User: The target is the PLAT domain of rabbit lipoxygenase ALOX15: GVYRVCVSTGASIYAGSKNKVELWLVGQHGEVELGSCLRPTRNKEEEFKVNVSKYLGSLLFVRLRKKHFLKEDAWFCNWISVQALGAAEDKYWFPCYRWVVGDGVQSLPVGTGC

The starting binder is a nanobody: DVQLVESGGGLVQPGGSLRLSCAASGRTSSLITMGWFRQAPGKEREFIGAISWRRDSIYYALSEYGRFTISRDNSKNTLYLQMNSLRPEDTAVYYCAARGGRPSFYAEDYDYWGQGTLVTVSS

Predicted starting complex, target first:
Amino acid sequence: GVYRVCVSTGASIYAGSKNKVELWLVGQHGEVELGSCLRPTRNKEEEFKVNVSKYLGSLLFVRLRKKHFLKEDAWFCNWISVQALGAAEDKYWFPCYRWVVGDGVQSLPVGTGC
Amino acid sequence: DVQLVESGGGLVQPGGSLRLSCAASGRTSSLITMGWFRQAPGKEREFIGAISWRRDSIYYALSEYGRFTISRDNSKNTLYLQMNSLRPEDTAVYYCAARGGRPSFYAEDYDYWGQGTLVTVSS
Repeated sequence: GVYRVCVSTGASIYAGSKNKVELWLVGQHGEVELGSCLRPTRNKEEEFKVNVSKYLGSLLFVRLRKKHFLKEDAWFCNWISVQALGAAEDKYWFPCYRWVVGDGVQSLPVGTGC
Repeated sequence: DVQLVESGGGLVQPGGSLRLSCAASGRTSSLITMGWFRQAPGKEREFIGAISWRRDSIYYALSEYGRFTISRDNSKNTLYLQMNSLRPEDTAVYYCAARGGRPSFYAEDYDYWGQGTLVTVSS
């Protein structure tokens, strides 16, 4: 299926990051690695589409990992949204609203408002 | 080493379609990801989409490329780019790229590149 992914970065002066962000979509029936898909820009909503051959079912959470090669550059992530495109057009909301620091994997569970 | 050869470019009218091919040869067993980029005159190289050889994952493509579809033929180590509803602004040199790591939207992460194939869209 095809998903529209939108990532919102905070508005403060330092909220963006020059570090690349890796994403995973995790559903009822499995997960998919999207790879390095974003260098978050301050005060922007950035989107892209992905076609995933594996059927994931309903999305449960998003995993993210901010990678730095030489220099840590913290990122304030507001939220990530994911919309399944097609007949059902399910839309999922993954609130974050915190500084993403370091290079560890973090999970954002699907939020309320379904 | 790995060699990538693009083919299928040419002149097409607006609204038309083209299918580009990228054949990979050489030491291809270390490749995990192949993708397509394009470069219009006077612009930087732009990511179109990528696909993974080792999993069933298929990756696209910034949202503006909904008219384009990437596919592969595992038996031939060949990557395809199907382009539909072509517009004059799609005129560019289209490049195939490959790497041994996870998918990436960024050209600097790809180790192997083809020579490119020119696509011209004009009436």

Where does it sit?

Expert: It lies across the target's beta strands. With each chain numbered sequentially, not by an antibody scheme, CDR3 residues Pro103 and Phe105 pair backbones with target Ser36, and Tyr106 rests against target Lys20 and Arg39. Binder Glu108 forms salt bridges with both of those, Asp109 with target Lys20, and Arg102 with target Glu22 and Glu33. In CDR2, Tyr59 covers target Val32 to Leu34. Every structure and effect described here is computed, not measured.

User: Is binding worse or better with binder mutations Ile32 to Asn, Trp53 to Leu, Asp56 to Asn and Pro103 to Ile?

Expert: Worse, by prediction. Of these binder residues, only Asp56 and Pro103 have steady contacts, through backbone hydrogen bonds. Losing proline may loosen CDR3, but the variant cannot be placed reliably, so the cause is uncertain.

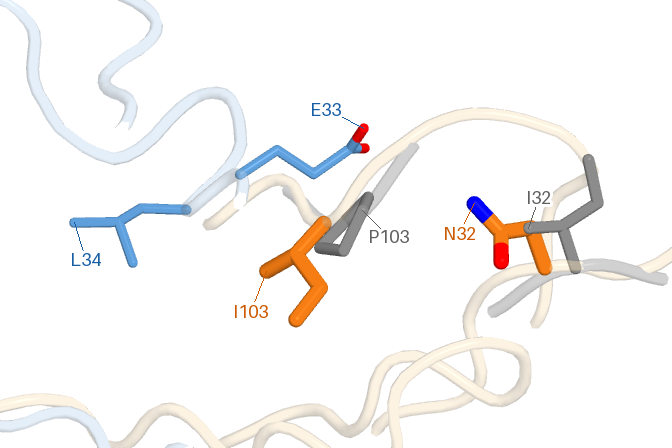
Pro103 to Ile and Ile32 to Asn, with old side chains gray, new ones orange, and target Glu33 and Leu34 blue. These views use one predicted model apiece and draw its polar contacts as dashes; some don't hold up in repeat predictions, and the text doesn't count them.

User: Is Ser57 to Thr likely to hurt the interaction?

Expert: No, it is predicted to help slightly, and it carries forward. Serine grazes target Val32 and Ser53, and threonine only Ser53, so the contacts do not explain the gain.

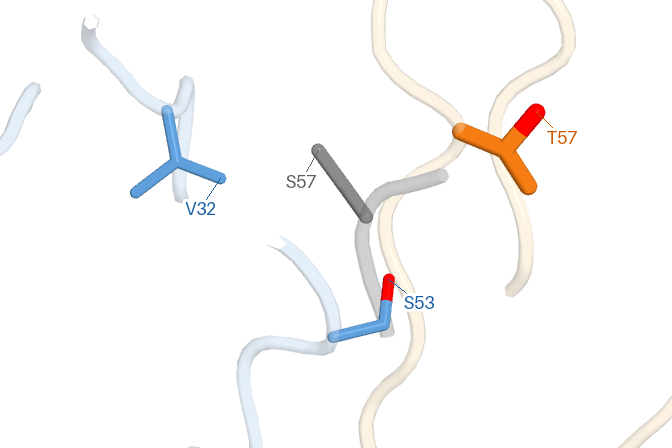
Ser57 to Thr, with target Val32 and Ser53.

User: Do Asp56 to Tyr, Phe105 to Tyr, Tyr106 to Val and Asp109 to Gln improve affinity?

Expert: No, predicted affinity drops sharply, and the pose is uncertain. Valine probably cannot cover target Lys20 and Cys37 to Arg39 as tyrosine does, and glutamine lacks the charge for the Lys20 salt bridge, though neither effect is isolated.

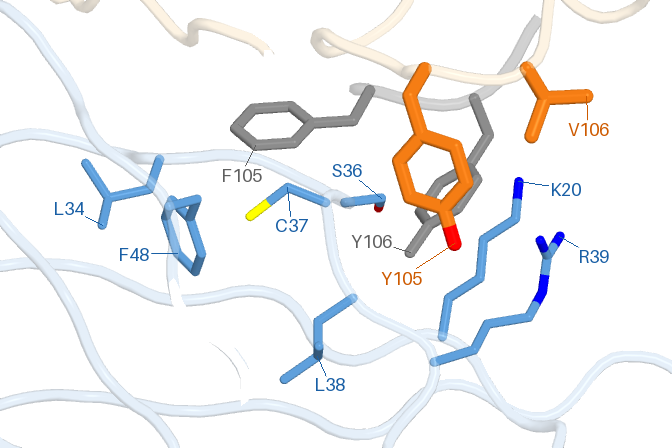
Phe105 to Tyr and Tyr106 to Val, with target Lys20, Cys37, Arg39 and Phe48.

User: Are Ile58 to Asn, Phe105 to Gln, Tyr106 to His and Asp109 to Trp tolerated without loss of affinity?

Expert: No, modelled affinity falls, with no dependable pose. Binder Phe105 normally lies against target Cys37 and Phe48, a nonpolar patch that may suit glutamine poorly, but any of the four mutations could contribute.

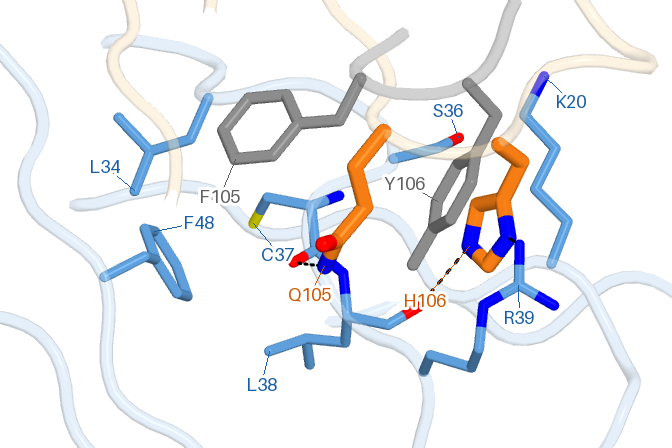
Tyr106 to His and Phe105 to Gln, with target Lys20, Cys37, Arg39 and Phe48.

User: What happens to binding in the Arg55 to Thr variant?

Expert: It is predicted to go down. The arginine has no lasting target contact and the variant's placement is unclear, so the contacts offer no reason.

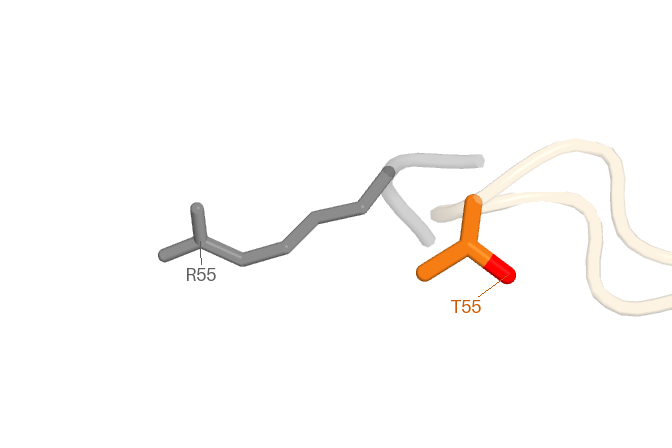
Arg55 to Thr, with the old binder overlaid on the new pose and no target residue near enough to draw.

User: With Thr33 to Val, Arg55 to Thr, Ile58 to Glu and Ala107 to Glu, is the complex more or less stable?

Expert: Far more stable in the prediction, making this the best design so far. None of the old residues touches the target steadily. Now Glu58 packs against target Asn51 and hydrogen-bonds to it through backbone and side chain, while Thr55 makes a backbone hydrogen bond to target Ser53. Binder Val33 and Glu107 stay out of steady contact.

Nearby, binder Tyr60 pairs backbones with target Lys49, Thr57 meets target Val52, and Leu62 meets target Glu47. This suggests the CDR2 region settles along the target strand. No single mutation earns the credit, and Thr55 alone is unfavorable.

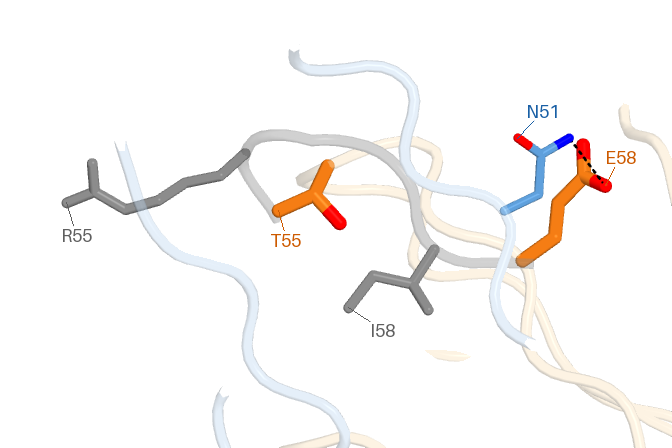
Ile58 to Glu and Arg55 to Thr, with target Asn51 and the old binder overlaid on the new pose.

User: Is binding worse or better with Asp56 to Asn?

Expert: Neither; predicted binding is about unchanged, and the mutation is not kept. Both residues only skim target Asn51 and Ser53, so the charge seems to matter little.

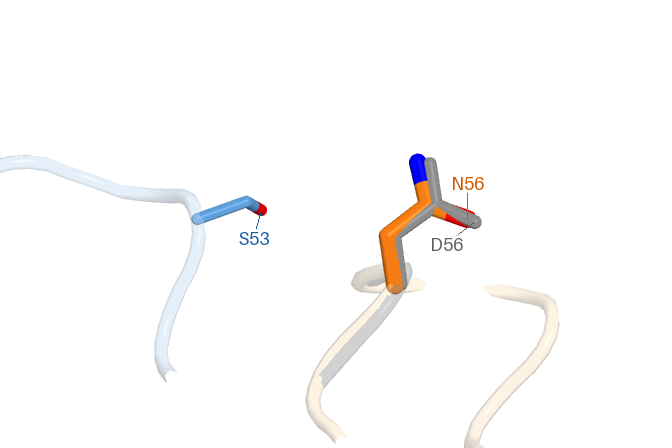
Asp56 to Asn, with target Ser53.

User: Are Glu58 to Tyr, Pro103 to Met, Phe105 to Gln and Tyr106 to Leu likely to hurt the interaction?

Expert: Yes, they are predicted to hurt it badly. Tyr58 hardly reaches target Asn51. Met103 and Gln105 keep their backbone bonds to target Ser36 but lose the packing on target Glu33, Gly35, Cys37 and Phe48. Leu106 lacks tyrosine's hydrogen bonds to the backbone of target Leu38 and Arg39. Both loops lose contacts, so the blame may be shared.

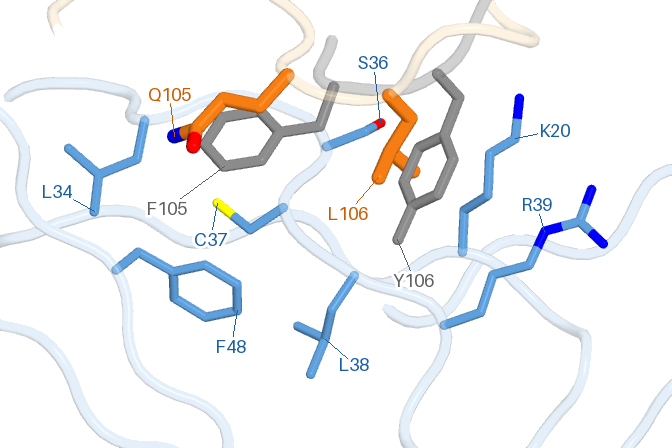
Tyr106 to Leu and Phe105 to Gln, with target Lys20, Ser36 to Arg39, and Phe48.

User: Does Thr57 to Tyr improve affinity?

Expert: No, computed affinity drops steeply. Threonine sits against target Val32 and Val52. Tyrosine leaves Val52, reaches target Val50 and bonds to the backbone of target Glu33, while binder Tyr59 loses that same bond and Thr55 loses its bond to target Ser53. The large ring seems to gain contacts at its neighbors' expense.

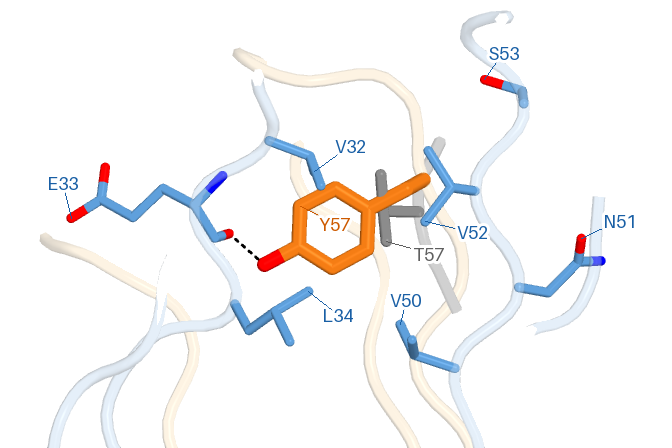
Thr57 to Tyr, with target Val32 to Leu34 and Val50 to Ser53.

User: Are Ser52 to Asn, Asp56 to Gly, Arg102 to Ser and Tyr106 to Phe tolerated?

Expert: Yes, with predicted affinity about unchanged, though they are not kept. Ser102 replaces two salt bridges with a hydrogen bond to target Glu33, but also removes a positive charge near target Arg65, which may compensate. Phe106 keeps the ring's packing without tyrosine's hydrogen bonds. Binder positions 52 and 56 remain peripheral.

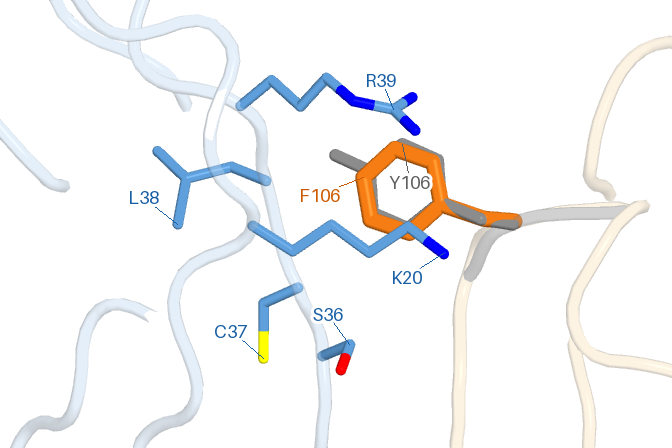
Tyr106 to Phe, with target Lys20 and Ser36 to Arg39.

User: What happens to binding with Ser52 to Asn, Trp53 to Leu, Asp56 to Asn and Gly101 to Asp?

Expert: It is predicted to go up, and all four enter the best design so far. Asn56 merely brushes target Asn51, and the other positions have no steady contact before or after, so direct contacts leave the gain unexplained.

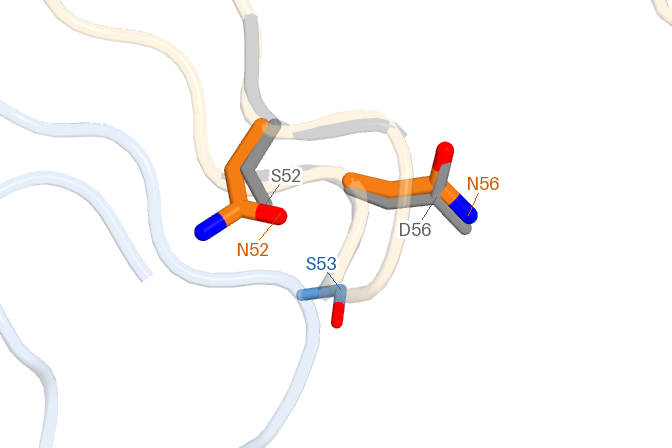
Asp56 to Asn and Ser52 to Asn, with target Ser53.

User: With Ile32 to Tyr, Arg54 to Asn, Arg102 to Ser and Tyr106 to Phe, is the complex more or less stable?

Expert: Less stable, as modelled. Binder Tyr32 gains a hydrogen bond to target Glu33, but Ser102 gives up the salt bridges and Phe106 the hydrogen bonds, while Asn54 stays clear. Ser102 and Phe106 are tolerated in the earlier combination, so the accompanying mutations or the changed background probably matter.

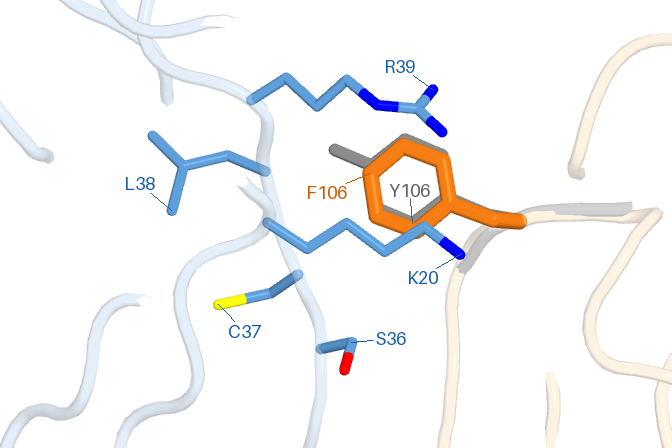
Tyr106 to Phe, with target Lys20 and Ser36 to Arg39.

User: Is binding worse or better with Thr57 to Tyr, Tyr59 to His, Arg102 to Tyr and Glu108 to Trp?

Expert: Far worse by prediction, with no trustworthy pose. The mutations remove the charges that pair with target Glu22, Glu33, Lys20 and Arg39, and alter the ring lying on target Leu34 and Val50. They also include Tyr57, already costly alone.

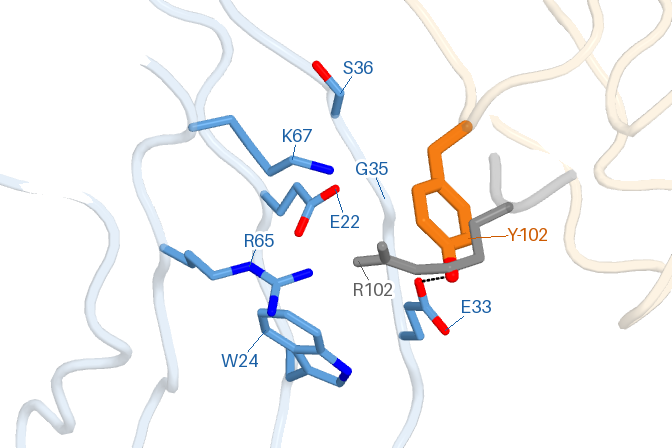
Arg102 to Tyr, with target Glu22, Trp24, Glu33, Arg65 and Lys67.

User: Are Asn56 to Tyr, Tyr59 to Trp, Ser104 to His and Tyr106 to Asp likely to hurt the interaction?

Expert: Yes, a large loss is expected, and the new arrangement is unresolved. Binder Asn56 and Ser104 make only glancing contact, whereas both original tyrosines pack and hydrogen-bond. Tryptophan may crowd target Leu34 and Val50, and aspartate is unlikely to replace a ring's broad packing.

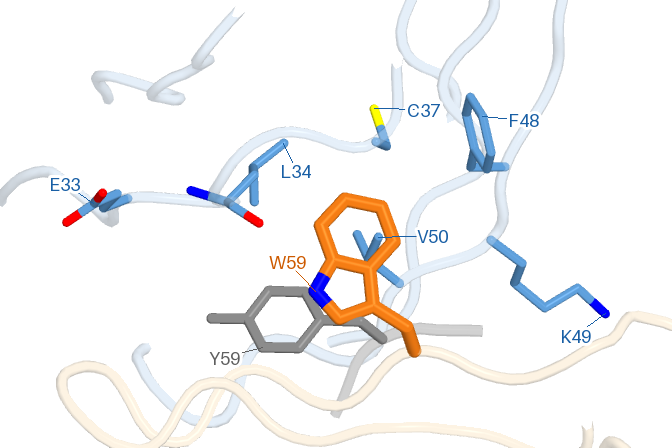
Tyr59 to Trp, with target Glu33, Leu34, Phe48 and Val50.

User: Do Asn56 to Met, Arg102 to Tyr, Pro103 to Tyr and Ser104 to Tyr improve affinity?

Expert: No, predicted affinity falls greatly. Three consecutive tyrosines may distort the CDR3 stretch that pairs with target Ser36, besides removing arginine's salt bridges. Without a reliable pose, that remains an inference.

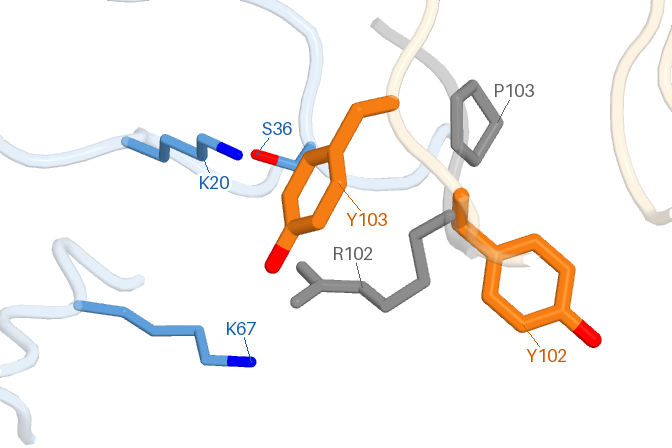
Arg102 to Tyr and Pro103 to Tyr, with target Lys20, Ser36 and Lys67 and the old binder overlaid on the new pose.

User: Are Asn52 to Ser, Asn56 to Gly, Glu58 to Thr and Arg102 to His tolerated?

Expert: No, much of the predicted affinity is lost. Thr58 keeps only the backbone pairing with target Asn51. His102 hydrogen-bonds to target Glu22 and touches target Glu33, without either salt bridge. Binder positions 52 and 56 contribute little contact, making the other two likelier causes.

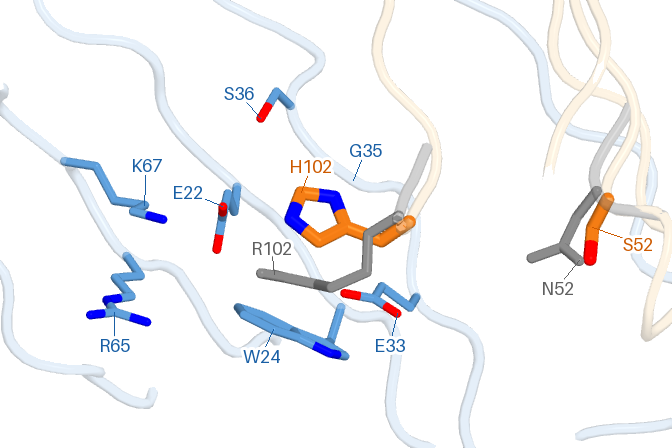
Arg102 to His and Asn52 to Ser, with target Glu22, Glu33, Arg65 and Lys67.

User: What happens to binding in the Glu58 to Asn variant?

Expert: It is predicted to go down sharply. Asparagine retains the backbone pairing and packing with target Asn51 but loses the side-chain hydrogen bond. Glutamate's extra reach, its charge, or both appear important.

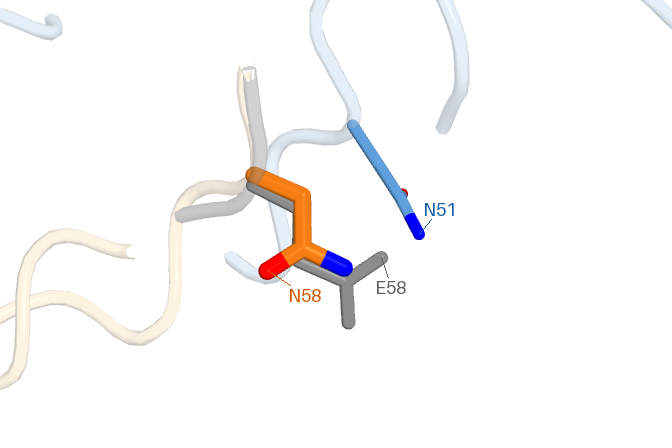
Glu58 to Asn, with target Asn51.

User: With Glu108 to Trp, is the complex more or less stable?

Expert: Much less stable, as computed. Tryptophan leans on target Arg39 but forfeits the salt bridges to it and to target Lys20. Binder Arg102 also loses its bridge to target Glu22. Packing seems a poor substitute for negative charge at this basic patch.

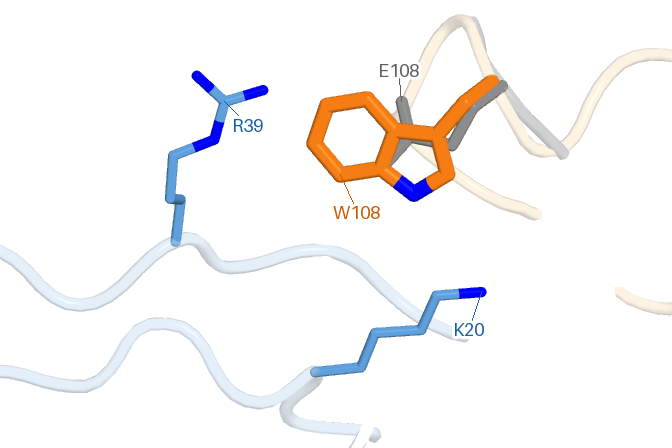
Glu108 to Trp, with target Lys20 and Arg39.

User: Is binding worse or better with Thr57 to Tyr in the current background?

Expert: Far worse, by prediction. Here tyrosine keeps threonine's contacts with target Val32 and Val52 and adds target Ser53 and Lys54. Those contacts do not explain the loss, though both single-mutation variants suggest the ring fits poorly.

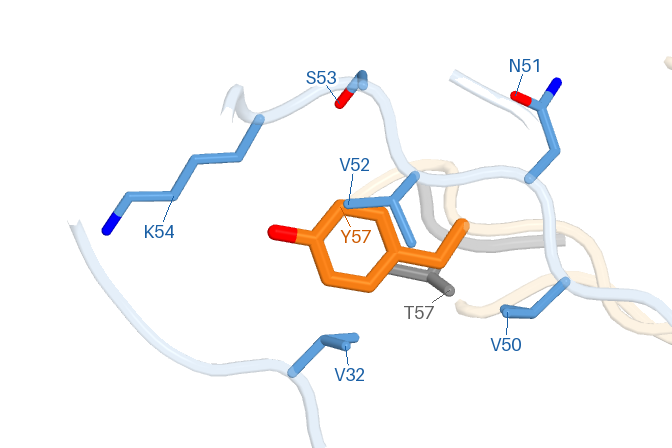
Thr57 to Tyr, with target Val32 and Val50 to Lys54.

User: Which design is best overall?

Expert: The one carrying Thr33 to Val, Ser52 to Asn, Trp53 to Leu, Arg55 to Thr, Asp56 to Asn, Ser57 to Thr, Ile58 to Glu, Gly101 to Asp and Ala107 to Glu. It is predicted to bind far better than the start, with a confidently modelled interface.

Its sequence is: DVQLVESGGGLVQPGGSLRLSCAASGRTSSLIVMGWFRQAPGKEREFIGAINLRTNTEYYALSEYGRFTISRDNSKNTLYLQMNSLRPEDTAVYYCAARGDRPSFYEEDYDYWGQGTLVTVSS

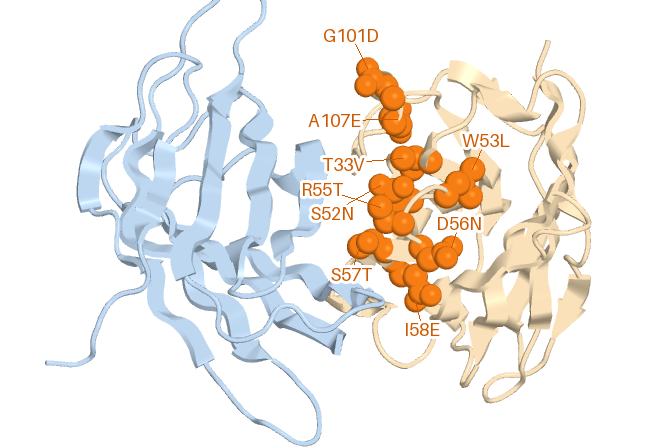
The final complex, with the target pale blue, the binder pale orange and side chains that differ from the start as orange spheres.

User: What does this target want from a binder?

Expert: The predictions favor backbone pairing at two places, supported by well-matched side chains. In the first, binder Glu58 and Tyr60 pair with target Asn51 and Lys49. Position 58 favors glutamate's additional hydrogen bond, and position 57 a compact threonine against target Val32 and Val52. Binder Tyr59 covers target Leu34 and Val50.

In the second, binder Pro103 and Phe105 pair with target Ser36, with rings at 105 and 106 covering the surface around target Cys37. Acidic Glu108 and Asp109 meet the target's basic patch, and Arg102 its acidic one, although serine at 102 is tolerated in one combination.

The clearest things to avoid, each predicted to be costly alone, are tyrosine at binder position 57, a shorter neutral asparagine at 58 and tryptophan in place of the charge at 108. The predictions also disfavor replacing Pro103 or removing the rings at 105 and 106, though that evidence comes only from combined mutations.